The starting design was a 64-residue minibinder set against the anti-sigma F factor from Clostridia.

Target sequence: MINKITVRFTSNSSNEALSRIIITGFIMPLNPNVEEIADVKTAVSEAVTNCIVHAYKNNDNEIIELRATYTDKGKLAVSIKDYGCGIENIELARQPLYTTDKENERSGMGFSIMESFSDKIKVVSTVGKGTKVTLIKRICGNKQ

Starting binder: MTDEERNEMLADVVRQVRAHIRENEIEWVEIESENGVFVRVDGDPLDPKPGNYKQTIYREDVLQ

Here is the predicted structure of the unmutated complex.
């Protein structure tokens, strides 16, 4: 690990954009290409949306914690943690198109999207305590 | 990666966070850095202070 940042912010919906700002700025020293930047922004944005919409039910005064680290080989790890309701069945929630909102089938938890734009994700959750999603991606950049 | 590169990254992130706080009426954002120089947001953003520490950027500090 050669760099690390921890940022805490509220579940205000405009802070989804903040999360993209933070992660984009954090990875710049790795000289990421445009596709790598877009992938990371998309995956982080989905993880933060889960906190706001699913964990906190659109309450705007709860806490979201973003932590990011990378190695000199370009291995990026980004964790997004909430203290919300947690996930009762992680295996089921990670299935494509899963949602707890029966009236809106398009409102999945976004794990398949996060997986599509990352090399790997990890999910740790305890009902009533919250959820942490870790996104892992190798940033190869323009000069590696 | 040099300390200078980490400081430049952190300064740029802090500058953008201050703009976000102002533009979106955000009350605060807390930034913590490790293994690098943390840029204080209570002064000139072009004059970073060395050290590992935690800093919270409050909206009132941005709106001065």
């Amino acid at each position: 690990m050669i760099n690390k940042i921890t940022v805490r912010f509220t579940s205000n919906s405009s802070n989804e954009a903040l999360s993209r700002i933070i992660i984009t700025g954090f990875i710049m020293p790795l000289n990421p290409n445009v596709e790598e930047i877009a992938d990371v922004k998309t995956a982080v944005s989905e993880a933060v949306t889960n906190c706001i919409v699913h964990a906190y039910k659109n309450n705007d005064n709860e806490i979201i914690e973003l932590r990011a680290t990378y190695t000199d080989k370009g291995k990026l790890a980004v964790s997004i943690k909430d203290y919300g309701c947690g996930i009762e069945n992680i295996e089921l929630a990670r299935q494509p198109l899963y949602t707890t909102d029966k009236e809106n089938e398009r409102s999945g938890m976004g794990f398949s999207i996060m997986e599509s734009f990352s090399d790997k994700i990890k999910v740790v959750s305890t009902v009533g305590k919250g959820t942490k999603v870790t996104l892992i991606k190798r940033i190869c950049g323009n000069k590696q | 990666m040099t300390d200078e590169e980490r400081n430049e990254m952190l300064a740029d992130v802090v500058r953008q966070v201050r703009a976000h706080i102002r533009e979106n009426e955000i009350e605060w954002v807390e930034i913590e850095s490790e293994n690098g120089v943390f840029v204080r947001v209570d002064g000139d953003p072009l004059d970073p202070k060395p050290g590992n520490y935690k800093q919270t950027i409050y909206r009132e500090d941005v709106l001065q």

The binder's first strand paired with a target strand, with Glu30 and Glu32 making backbone hydrogen bonds to target Arg8 and Thr6. Both glutamates also formed salt bridges with Arg8, while binder Trp28, Val29 and Ile31 supplied nonpolar packing. The binder's first helix lay across the target's helical face, from Met9 on target Phe26 and Pro29 to His20 on target Ser14, Asn15 and Leu18.

All structures and outcomes here come from prediction, and no affinity was measured. Each mutant was built on and compared with the template, the best design up to that point.

## Mutant 1

H20Y+W28H made the modelled interaction much weaker. Binder His20 had hydrogen-bonded to target Asn15, and Trp28 had covered target Arg8, Phe9, Thr10 and Ile63. The mutant could not be placed reliably. Tyrosine may have been too bulky for the first site, or histidine too small for the second.

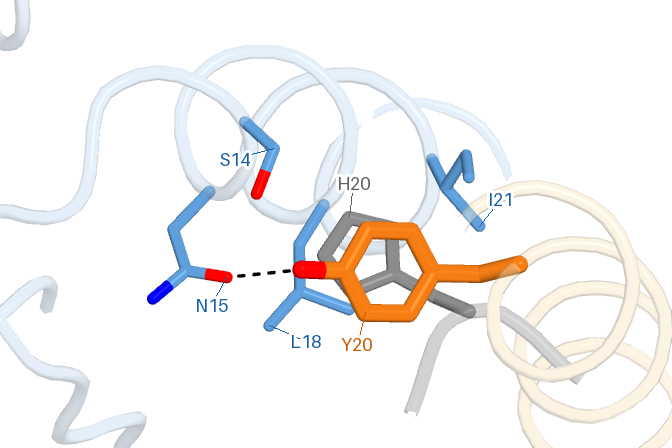
H20Y is shown with the old side chain in gray, the new one in orange, and target Ser14, Asn15, Leu18 and Ile21 in blue. Each close-up shows one of several predicted models, with close polar atoms joined by dashes; the text goes by what most predictions agree on, which may be fewer bonds.

## Mutant 2

With R6Q+I26V+W28Y+I31F, the modelled interaction became far weaker. Of the tryptophan's target partners, Tyr28 kept only Thr10, plausibly because a single ring spans less surface. Binder Gln6 lost the arginine's hydrogen bond to the target Ile2 backbone, and the shorter Val26 only grazed target Asn12. Phe31 still rested on target Ile5 and Val7.

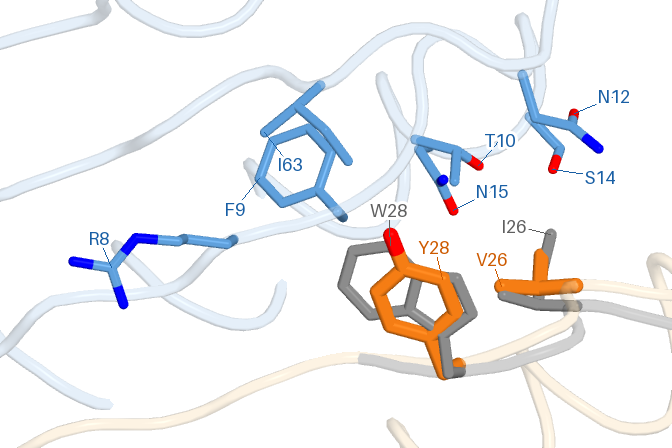
W28Y and I26V appear beside target Arg8, Phe9, Thr10, Asn12 and Ile63.

## Mutant 3

D12S+G36P gave a stronger modelled interaction and became the template. Neither binder position touched the target steadily before or after, so the contacts did not explain the gain. Proline may have stiffened the loop after the first strand, but its effect could not be separated from that of the serine in the helix.

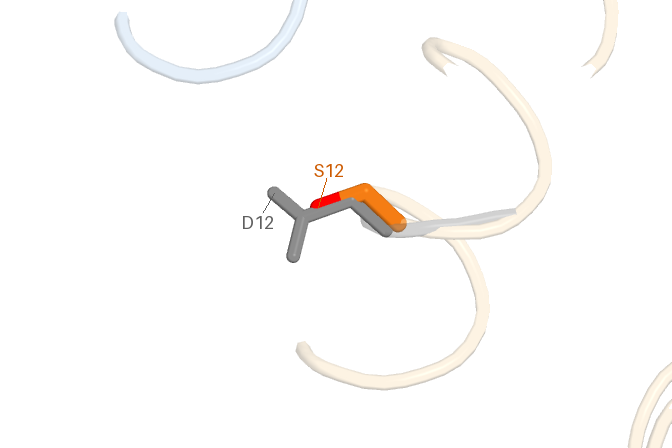
D12S is shown on the binder, with no target residue near enough to draw.

## Mutant 4

The modelled interaction got much weaker with H20N+E30D. Binder Asn20 still touched target Leu18 but lost Ser14 and the hydrogen bond to Asn15. Asp30 kept both the backbone pairing and the salt bridge with target Arg8, yet no longer packed against it. Both replacements were smaller, which suggested that reach mattered as well as polarity at one or both sites.

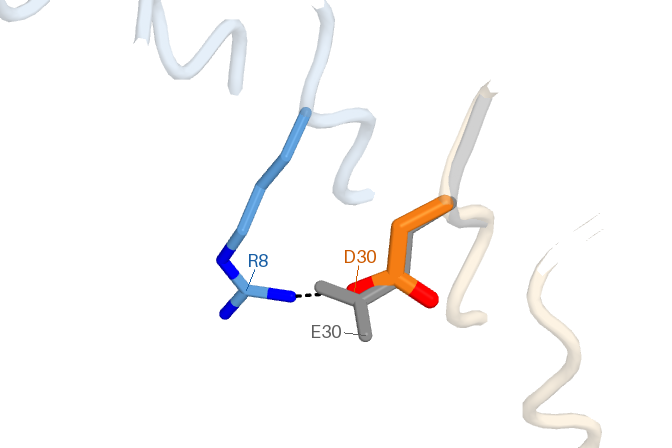
E30D is shown with target Arg8.

## Mutant 5

L10E+S33A weakened the modelled interaction. Both binder positions, in the first helix and first strand respectively, only brushed the target in either form. Elsewhere, binder Met1 came away from target Ile2, Asn3 and Tyr70, although Phe38 gained contact with target Ile5. The loosened terminus, or a charge where leucine had been, may have accounted for the decline.

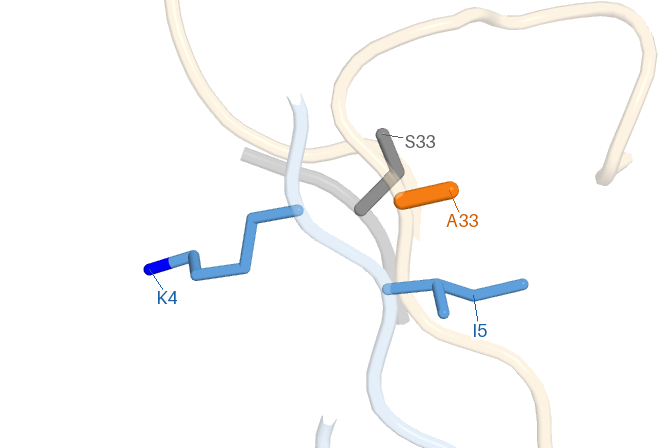
S33A is drawn next to target Lys4 and Ile5.

## Mutant 6

I26P+E34N left the modelled interaction far weaker. In the loop before the binder's first strand, proline gave up the isoleucine's packing on target Asn12. Beyond the strand, Asn34 traded the salt bridge with target Lys4 for hydrogen bonds to the backbone of Ile2 and Lys4. Binder Met1 and Arg6 both lost their hold on target Ile2, so the new bonds may have come at the expense of existing contacts.

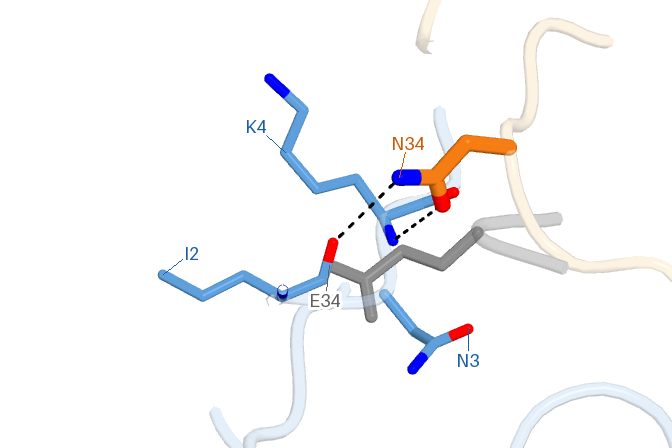
E34N is shown with target Ile2, Asn3 and Lys4, the old binder overlaid on the new pose.

## Mutant 7

After E32R+E34L, the modelled interaction was essentially unchanged, and the template was kept. Binder Arg32 preserved the backbone pairing with target Thr6, and Leu34 lay against target Asn3 and Lys4. The salt bridges from these positions to target Arg8 and Lys4 disappeared. They therefore seemed dispensable, unless the leucine's packing had made up for them.

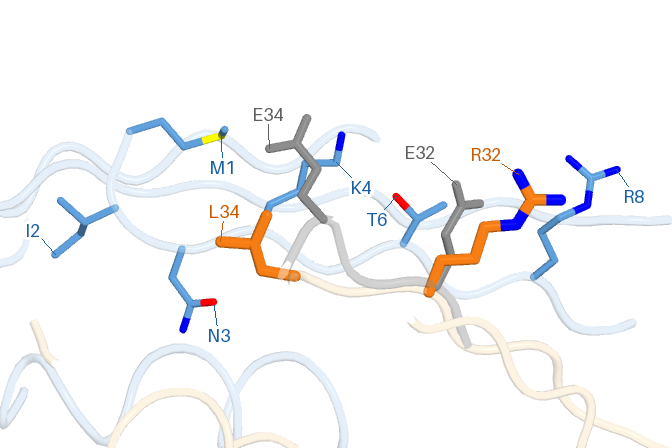
E34L and E32R appear with target Asn3, Lys4, Thr6 and Arg8.

## Mutant 8

V13I+F38N+V41L+D44E strengthened the modelled interaction, and all four substitutions were carried forward. In the binder helix, Val13 had touched target Gly25, whereas Ile13 also reached Ile5 and Phe26. Binder Val17 meanwhile eased off target Leu18. Glycine leaves room on a helix surface, and the extra carbon of isoleucine plausibly filled that region better. The other three substitutions lay in loops without steady target contact, making V13I the likeliest contributor, though it was never tested alone.

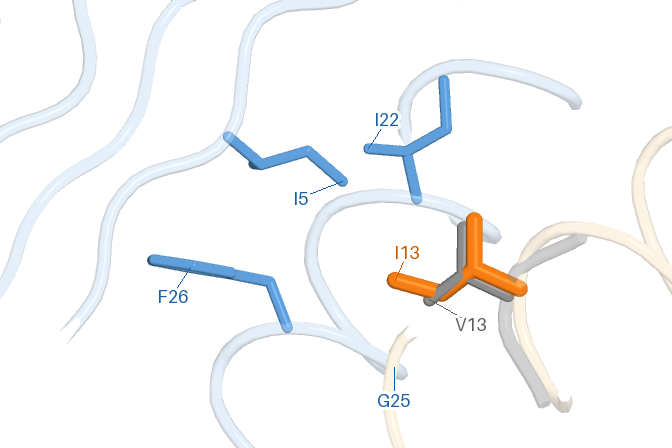
V13I is shown among target Ile5, Ile22, Gly25 and Phe26.

## Mutant 9

A much weaker modelled interaction followed R6L+V29Q+I31T+E34D, and no dependable pose emerged. In the template, binder Val29 sat on target Leu18, and Ile31 on target Ile5 and Val7. Polar side chains probably suited these greasy partners poorly. Leucine also could not reproduce the hydrogen bonding of the binder's Arg6 side chain, and Asp34 offered a shorter reach toward target Lys4.

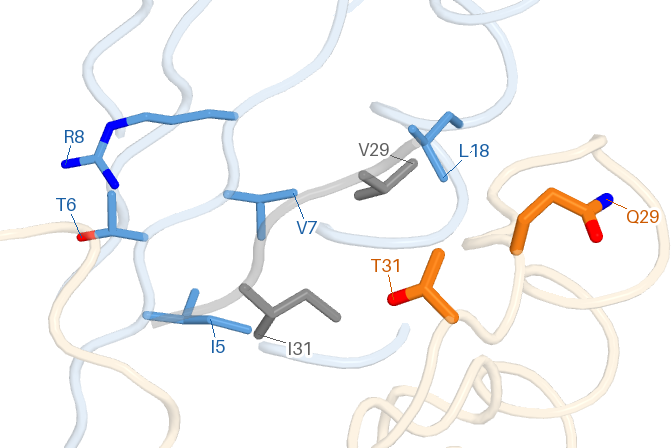
I31T and V29Q are overlaid on the earlier pose, with target Ile5, Val7 and Leu18.

## Mutant 10

M1H+Q16I+W28Y+E32Q produced a weaker modelled interaction. Binder His1 kept none of the methionine's contacts with target Ile2, Asn3, Pro29 and Tyr70, and Tyr28 again held only target Thr10. Ile16 maintained contact with target Ile21, while Gln32 retained its backbone pairing without the salt bridge. Since that bridge had also been lost in mutant 7, reduced packing at binder positions 1 and 28 seemed the better explanation.

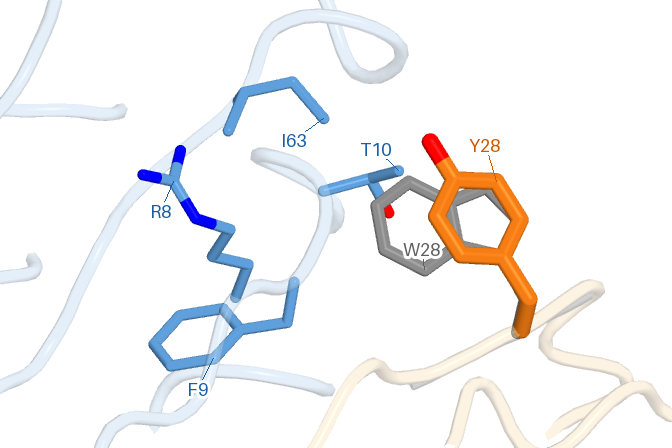
W28Y is drawn with target Arg8, Phe9, Thr10 and Ile63.

## Mutant 11

The modelled interaction held about level with V17I+E25G+N35P+V37L, and the substitutions were not adopted. Binder Ile17 skimmed target Leu18 as valine had, and loop positions 25 and 37 had no lasting target contact. Pro35 exchanged the asparagine's hydrogen bond to the target Lys4 backbone for packing on target Met1. Binder Glu34 gained a backbone bond to Lys4, which may have compensated.

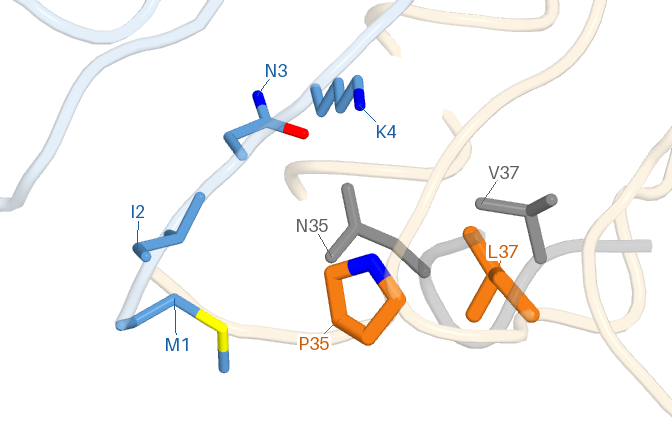
N35P and V37L appear alongside target Met1, Ile2, Asn3 and Lys4.

## Mutant 12

I13Y+V29K sharply weakened the modelled interaction, leaving the binder's placement uncertain. Tyrosine may have overfilled the space that binder Ile13 occupied among target Ile5, Gly25 and Phe26. Lysine brought a charge to the strand position that had rested on target Leu18. Either change could have disrupted this nonpolar region.

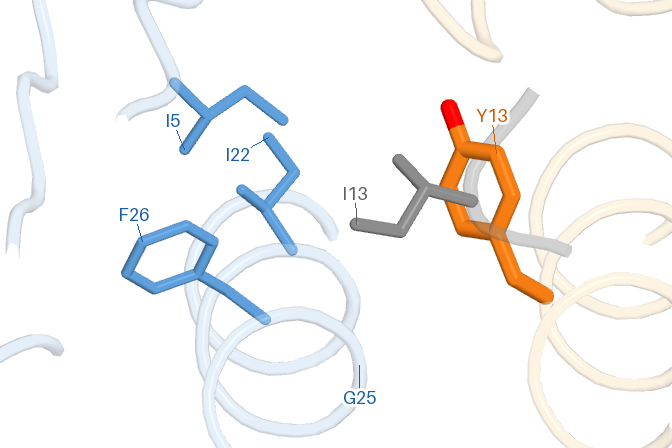
I13Y is superimposed on the earlier pose, with target Ile5, Ile22, Gly25 and Phe26.

## Mutant 13

With R6F+V29K, the modelled interaction was again far weaker, and no trustworthy pose was found. Phenylalanine removed the binder arginine that had hydrogen-bonded to the target Ile2 backbone. V29K was shared with the previous mutant, which pointed toward a penalty for charge beside target Leu18, although it was not isolated in either case.

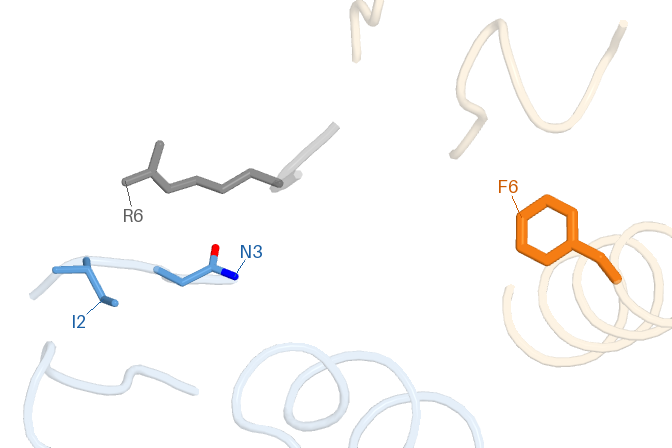
R6F is laid onto the earlier pose beside target Ile2 and Asn3.

## Mutant 14

Q16E+I26T+E34N+N35L made the modelled interaction weaker. Binder Glu16 still lay on target Ile21, and Thr26 swapped packing on target Asn12 for a hydrogen bond to Asn15. In the loop after the strand, Asn34 and Leu35 gave up the salt bridge and the hydrogen bond to target Lys4, and binder Arg6 lost its bond to target Ile2. These losses probably outweighed the new polar contact.

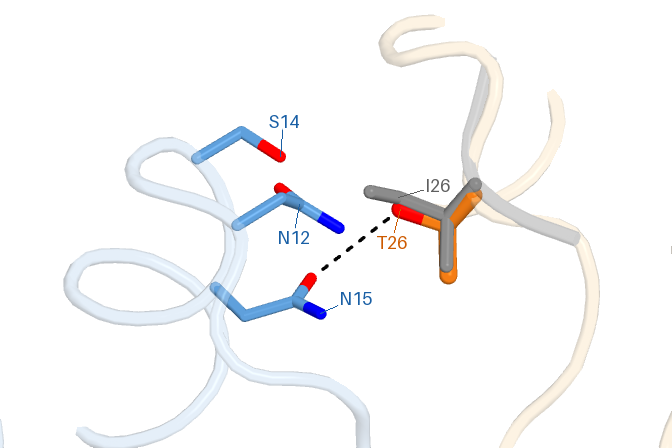
I26T is shown near target Asn12, Ser14 and Asn15.

## Mutant 15

The modelled interaction became much weaker under L10F+I13E+H20Y+E30W. With no reliable pose, only the old contacts offered clues. Binder Glu13 put a charge where isoleucine had met target Ile5 and Phe26, Tyr20 replaced the histidine bonded to target Asn15, and Trp30 removed an acidic partner of target Arg8. Binder Leu10 had made only glancing contact.

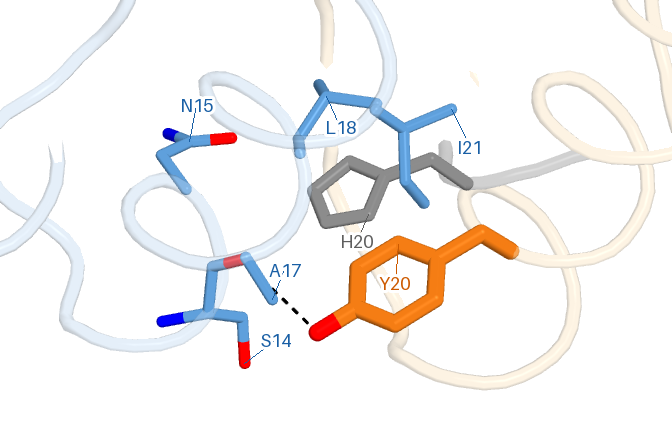
H20Y appears with target Ser14, Asn15, Ala17, Leu18 and Ile21.

## Mutant 16

M9Q+E34R resulted in a weaker modelled interaction. Binder Gln9 stayed against target Phe26 and Pro29 and added hydrogen bonds to Asn3 and the backbone of Gly25 and Phe26. Those bonds may not have repaid the cost of removing an amide from water. Arg34 replaced the salt bridge to target Lys4 with a like charge that scarcely touched it.

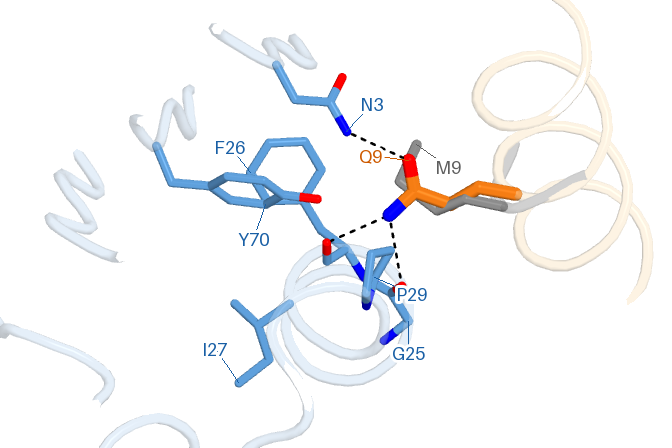
M9Q is drawn among target Asn3, Gly25, Phe26 and Pro29.

## The best design and what the target favored

Mutant 8 was the best design overall. It carried D12S+V13I+G36P+F38N+V41L+D44E, its interface was confidently predicted, and its modelled interaction was much stronger than that of the starting design.

Final binder: MTDEERNEMLASIVRQVRAHIRENEIEWVEIESENPVNVRLDGEPLDPKPGNYKQTIYREDVLQ

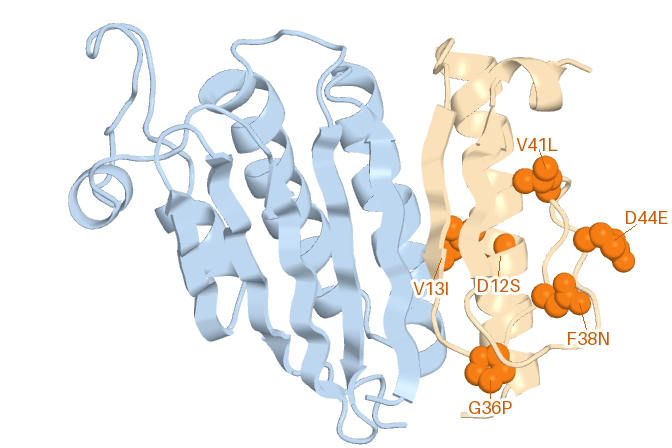
The whole final complex is shown with the target in pale blue, the binder in pale orange, and side chains that differ from the start as orange spheres.

The predictions favored a binder that paired its strand with target Thr6 and Arg8 and covered the neighbouring surface with nonpolar side chains. That meant Ile13 against target Ile5, Gly25 and Phe26, Val29 against Leu18, Ile31 against Ile5 and Val7, and Met1 and Met9 near Pro29. At the other end of the site, they favored the broad ring of binder Trp28 over target Arg8 to Thr10 and Ile63, with binder Ile26 on Asn12. The preferred polar contacts ran from binder His20 to target Asn15, from Glu30 to target Arg8, and from Arg6 to the target Ile2 backbone.

Because substitutions always came in groups, each of these preferences remained an inference. The predictions argued against charge or a large ring at binder position 13, polar or charged residues at 29, smaller rings at 28, and replacing His20 or Glu30 even with similar residues. The salt bridges from binder positions 32 and 34 appeared more negotiable, and extra hydrogen bonds were no guarantee of a stronger modelled interaction.